# Minibinder variants against RNA polymerase subunit omega

The target is DNA-directed RNA polymerase subunit omega.

Target sequence: MARVTVEDCLENVDNRFQLVMLATKRARQIATKGAEPMVAEENDKPTVIALREIAEGKVTRDLLLEEDDD

Starting binder: SRVMNILRRIRVKFGLLSPSLAEKVQRIIELMKAAGSPRLERQVERPLAAAEELYDAFAAKEKDSPDIDRLLTAVLSSFLDQWIQFIEAAQ

Modelled complex:
Amino acid sequence: MARVTVEDCLENVDNRFQLVMLATKRARQIATKGAEPMVAEENDKPTVIALREIAEGKVTRDLLLEEDDD
Amino acid sequence: SRVMNILRRIRVKFGLLSPSLAEKVQRIIELMKAAGSPRLERQVERPLAAAEELYDAFAAKEKDSPDIDRLLTAVLSSFLDQWIQFIEAAQ
């Protein structure tokens, strides 16, 4: 059901540095900035939701180019 | 330094997931000390801080399924391996 693997995530990012940075930023958006998850939540924590979004190709490195809240 | 403080903290934290992660962090500590490079420290600081935050968000709650624990361990292991290779190549 909510299974995700590192291999699935790595298909959608350029490197492991990017994966960690992307997952952390997206999880913070979901947890603290009210961003709506792009996958079914399924009682997953924001970090797991973020990784699932990356694995499905719905979150990309463009997120790293967005500035944080002012 | 801030990077060395982060490395010492994650050595303990990641070791709770897997002794192999702690060994990789220890190797990074040794490589960073041998390099003595402020530029390398600046390059790794944000990714290392992000990796610690990722661990803290996973570990702050109870243990989940083995798949989730395996996912976190694999993500952190891949990240640490890439840093080791990066530092070794930059000497």

All structures and effects on binding described here are computed predictions, not laboratory measurements.

## 1. L54->H and F58->L

This mutant of the starting binder, the first parent, carries L54->H and F58->L in helix 3 and is predicted to be the weaker binder. Neither design docks reliably, so contacts cannot explain the difference. The parent stays.

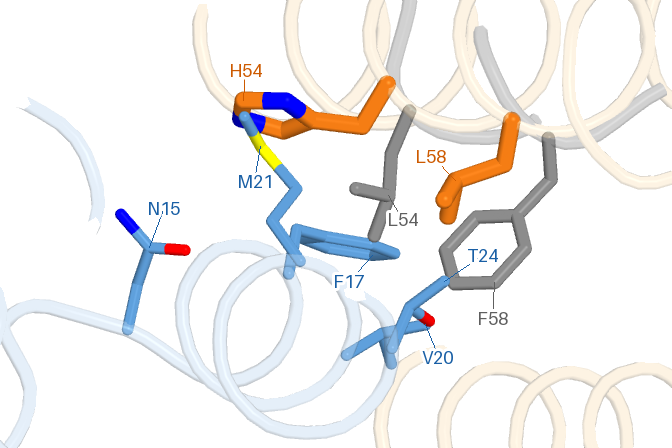
L54->H and F58->L with the old binder overlaid on the new pose, old side chains in gray, new ones in orange, and target N15, F17, V20, M21 and T24 in blue. Here and below, any dashes link polar atoms that lie close in one sampled model; the text counts only contacts that most of the models share.

## 2. S78->Q

With S78->Q in helix 4, the complex is expected to form less readily. Glutamine is longer than serine, but both poses are too uncertain to show whether size matters. The edit is dropped.

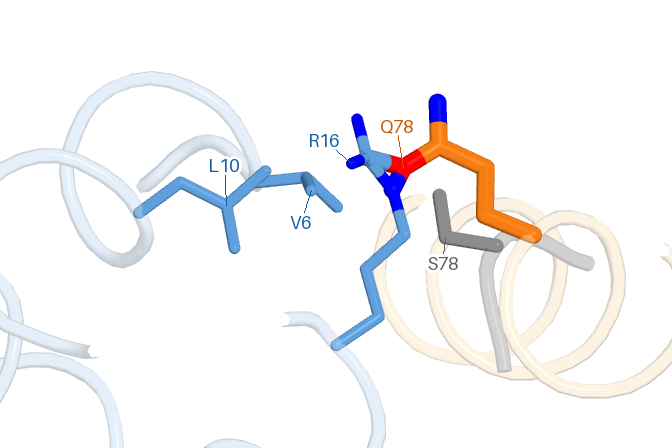
S78->Q with target V6, L10 and R16.

## 3. A50->T

With A50->T in helix 3, predicted affinity decreases. Threonine's branched side chain generally suits a helix less well than alanine, a possible cause, though there is no dependable pose to inspect. The parent keeps A50.

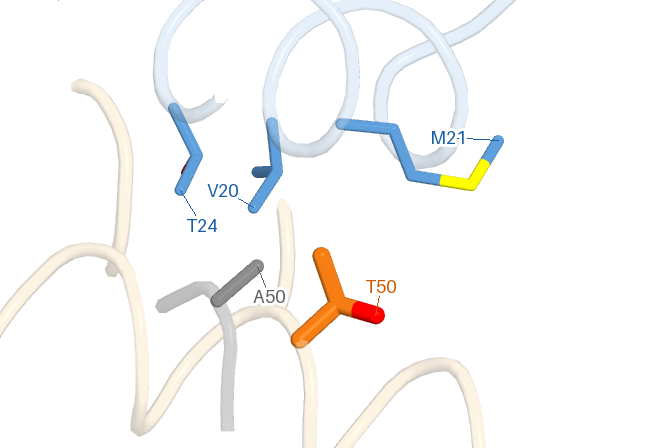
A50->T with target V20, M21 and T24.

## 4. I68->E

The I68->E mutant, edited in helix 4, has far better computed binding than the parent. The binder now takes a well-defined position, with E68 resting against target D44, K45 and V48 and hydrogen bonding to the K45 backbone.

Isoleucine's side chain cannot make that bond, so a polar group probably suits this target loop better, even with the like charge of target D44 nearby. This mutant becomes the parent.

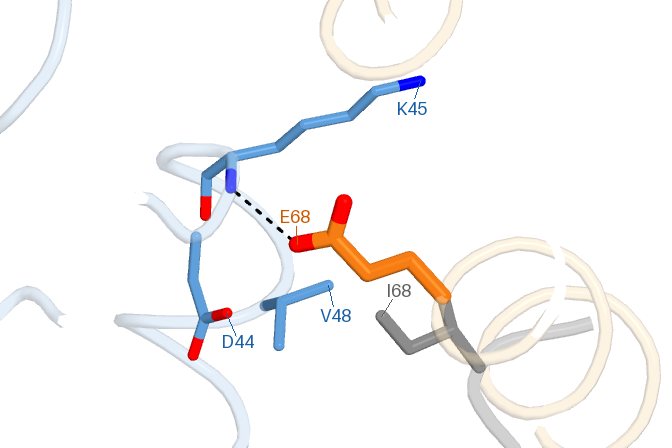
I68->E with target D44, K45 and V48.

## 5. A51->Y and F79->I

Combining A51->Y in helix 3 with F79->I in helix 4 gives a far weaker predicted binder. In the parent, A51 grazes target V20, while F79 lies against target F17 and V20. The mutant no longer docks reliably. Tyrosine may crowd the interface, or isoleucine may cover the hydrophobic patch poorly. Neither edit is kept.

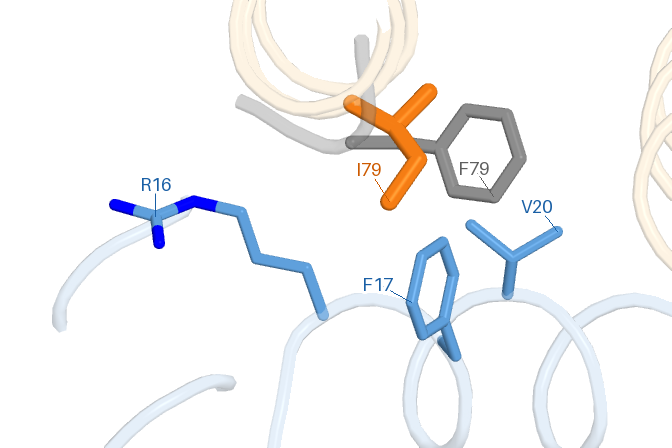
F79->I with target R16, F17 and V20.

## 6. V75->Y and F79->W

If helix 4 takes V75->Y and F79->W, the complex is predicted to form far less readily. The parent's V75 fits against target V6 and L51, and its F79 against target F17 and V20. Both replacements are bulkier and the pose becomes uncertain, suggesting that at least one site is overfilled. The parent stands.

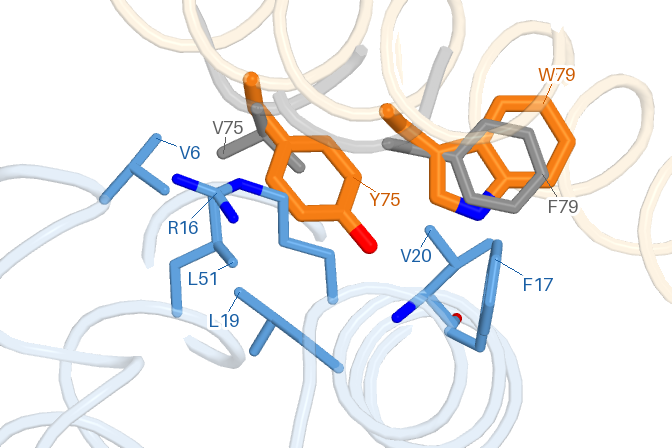
V75->Y and F79->W with target V6, R16, F17, L19, V20 and L51.

## 7. K61->D and K63->R

With K61->D and K63->R in the loop between helices 3 and 4, modelled affinity increases. Before and after, both positions hydrogen bond through their backbones to target K45, position 61 leans on that lysine, and position 63 bonds to the target N43 backbone. Binder F58 loses a backbone hydrogen bond to target K45.

These contacts do not explain the gain, although less positive charge near target K45 may help. Both edits enter the parent.

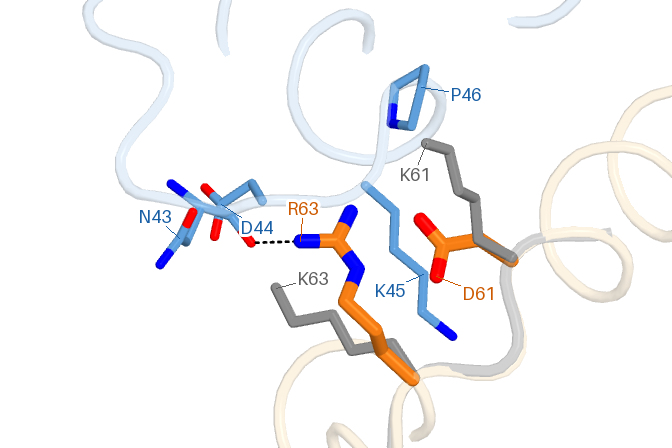
K61->D and K63->R with target N43, D44, K45 and P46.

## 8. D69->E

The D69->E mutant is computed to bind about as well as the parent. In helix 4, D69 only brushes target K45, and E69 has no lasting target contact, so the position seems peripheral. The parent keeps D69.

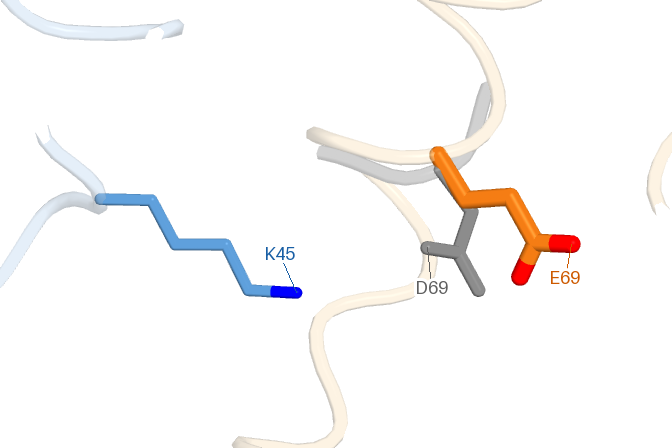
D69->E with target K45.

## 9. F58->Q

F58->Q in helix 3 yields a binder predicted to be neither stronger nor weaker. Glutamine preserves the packing against target K45 and T47 and adds a hydrogen bond to T47, while binder R63 gains packing against K45. An aromatic ring appears unnecessary here. The edit is not carried forward.

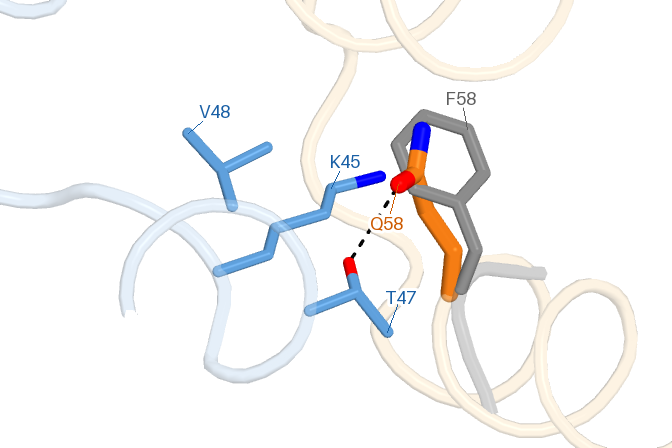
F58->Q with target K45, T47 and V48.

## 10. A22->G, F58->Y and S65->D

With A22->G, F58->Y and S65->D, the complex is expected to form about as readily. Binder position 22, in helix 2, has no steady target contact either way. Y58 sits against target K45 and T47 as F58 does, and loop position 65 loses its faint contact with K45. Binder R63 gains packing on that lysine as E68 loses it, so small changes may cancel. The parent is unchanged.

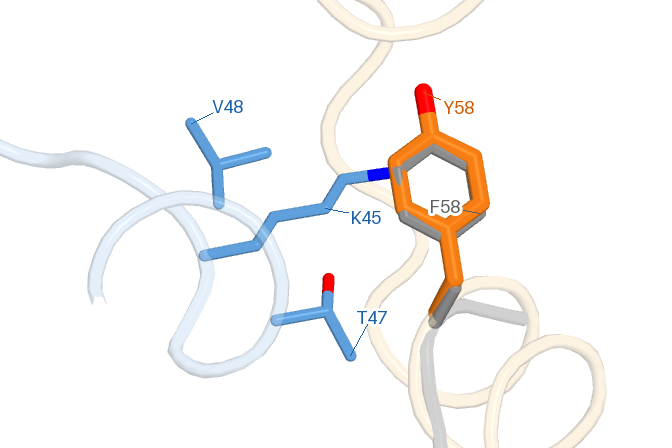
F58->Y with target K45, T47 and V48.

## 11. A57->I

A57->I in helix 3 raises predicted affinity. Alanine scarcely reaches target T47, whereas isoleucine packs against target A27, R28 and T47. The larger hydrophobic side chain probably fills space left open between target helices. This mutant becomes the parent.

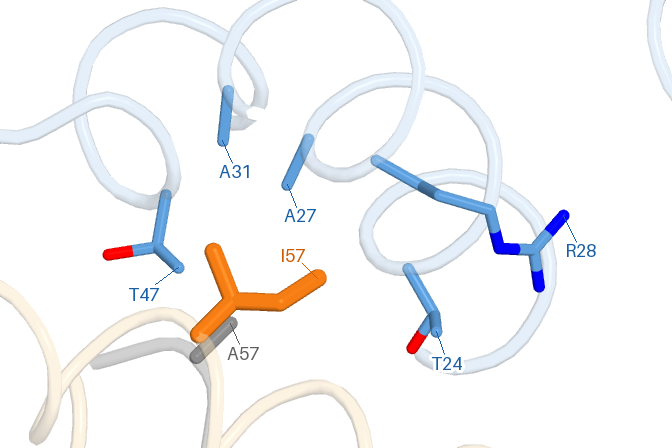
A57->I with target T24, A27, R28, A31 and T47.

## 12. A51->F, F58->L and W83->I

The mutant with A51->F, F58->L and W83->I has worse computed binding than the parent. Binder position 51 keeps a light touch on target V20 but loses that on T24. L58 only skims target K45 and T47, where F58 packs, and I83 in helix 4 still meets target F17.

Elsewhere, binder R63, D69 and L72 gain contacts, but D61 loses its hydrogen bond to target K45, and L71 and S78 lose packing on target V48 and R16, respectively. The losses may outweigh the gains, though no single edit can be blamed. All are dropped.

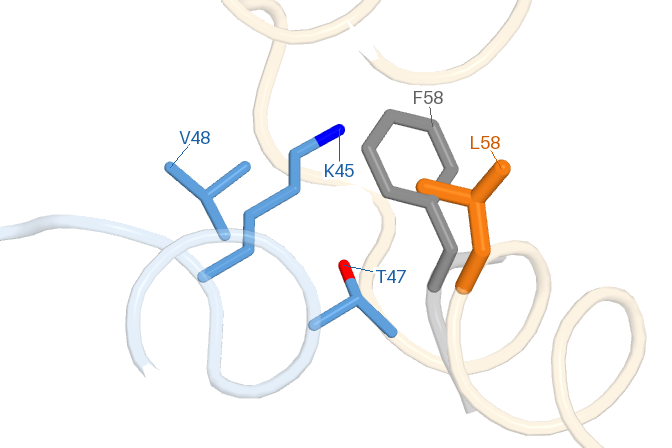
F58->L with target K45, T47 and V48.

## 13. E68->Q

E68->Q gives a binder of about the same predicted strength. Glutamine removes the like charge beside target D44, still packs against target D44 and V48, and keeps the hydrogen bond to the K45 backbone. Its packing on K45 is lost, while binder S65 gains a hydrogen bond to that residue. Hydrogen bonding thus seems more important than charge at position 68. The parent keeps E68.

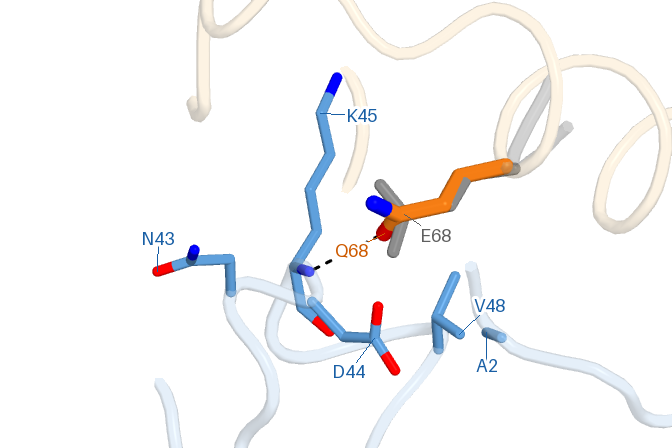
E68->Q with target A2, N43, D44, K45 and V48.

## 14. E68->Q, Q82->E and W83->M

If helix 4 takes E68->Q, Q82->E and W83->M, the complex is predicted to form more readily. Binder Q68 and S65 behave as in mutant 13. Like Q82, E82 packs against target R16 and F17 and bonds to the R16 backbone, but it adds a salt bridge to R16. M83 takes tryptophan's place against target F17.

Since E68->Q alone changes little, the salt bridge is a plausible source of the gain, but its effect cannot be separated from that of M83 or the combination. All three edits enter the parent.

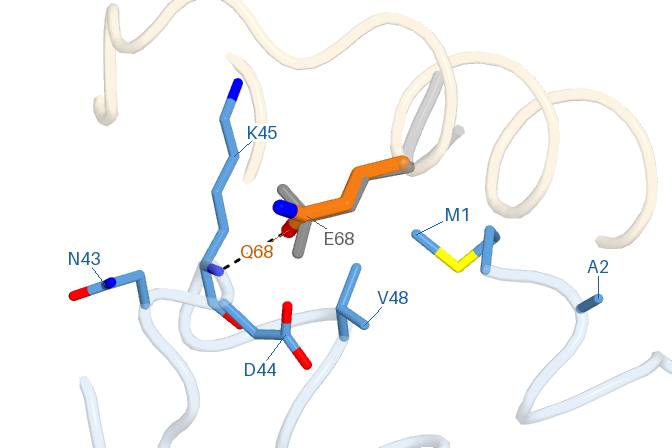
E68->Q with target M1, A2, N43, D44, K45 and V48.

## 15. A50->I, L54->K and I57->V

With A50->I, L54->K and I57->V in helix 3, modelled affinity falls sharply. I50 still meets target V20 and M21, but packs against T24 in place of A50's backbone hydrogen bond. K54 retains target T24 and T47 but loses leucine's contact with A23. V57 only grazes target A27, A31 and T47, giving up isoleucine's packing, and binder P47 loses contact with target F17.

Crowding at 50, a partly buried charge at 54 and underfilling at 57 could each contribute. The parent stays.

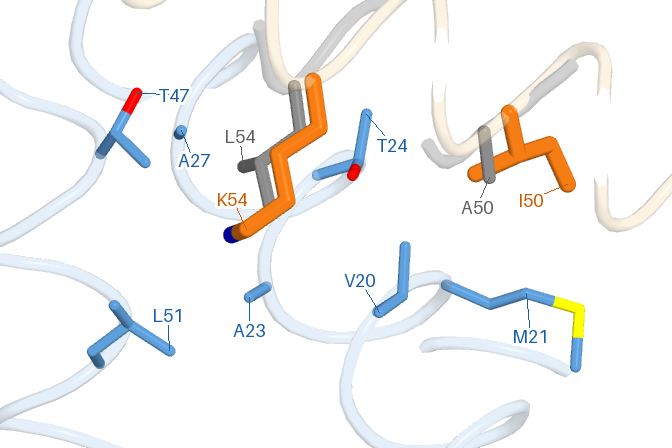
L54->K and A50->I with target V20, M21, A23, T24, A27, T47 and L51.

## 16. R63->E and F79->Y

The mutant with R63->E and F79->Y is computed to bind worse than the parent. E63 keeps its backbone bond to target K45 but loses arginine's hydrogen bonds to the target N43 and D44 backbones, probably because a carboxylate cannot donate them. Y79 still lies against target F17 and V20, though it brings a hydroxyl to a hydrophobic patch.

Binder F58 gains a backbone bond to target T47, while binder P47, A50 and I57 lose packing on target F17, V20 and T47, respectively. Either edit could be responsible, and neither is kept.

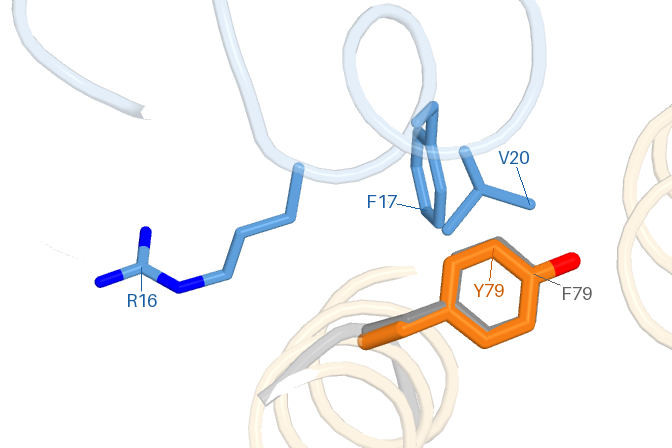
F79->Y with target R16, F17 and V20.

## Final design

Mutant 14 is the best overall, with far better predicted binding than the start and a confidently modelled interface. It differs from the start by A57->I, K61->D, K63->R, I68->Q, Q82->E and W83->M.

Final binder: SRVMNILRRIRVKFGLLSPSLAEKVQRIIELMKAAGSPRLERQVERPLAAAEELYDIFAADERDSPDQDRLLTAVLSSFLDEMIQFIEAAQ

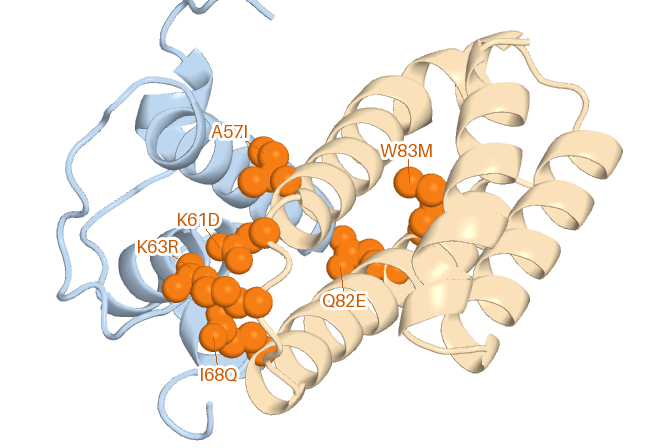
The final complex, with the target in pale blue, the binder in pale orange and side chains that differ from the start as orange spheres.

## What this target wants

The predictions favor closely fitted hydrophobic side chains on two binder helices. In helix 3, small A50 meets target V20 and M21, L54 meets A23, T24 and T47, and I57 reaches A27, R28 and T47, outperforming alanine. In helix 4, L71 and V75 cover target V6, V48 and L51, while F79, M83 and F86 gather around target F17.

Around this core, the favored design is polar. Binder position 68 benefits from a hydrogen bond acceptor, glutamate or glutamine, for the target K45 backbone. Binder D61 and R63, favored as a pair, hold the same target loop, with R63 as a donor. Acidic E82 and the untested E53 form salt bridges with target R16 and R28, respectively. Binder position 58 tolerates glutamine or tyrosine.

The predictions argue against isoleucine at binder position 68 and, in the starting background, against T50 and Q78. They also disfavor combinations containing bulk at 50, 51 or 75, histidine or lysine at 54, valine at 57, leucine at 58, glutamate at 63 or any tested replacement of F79, although none of those edits is assessed alone.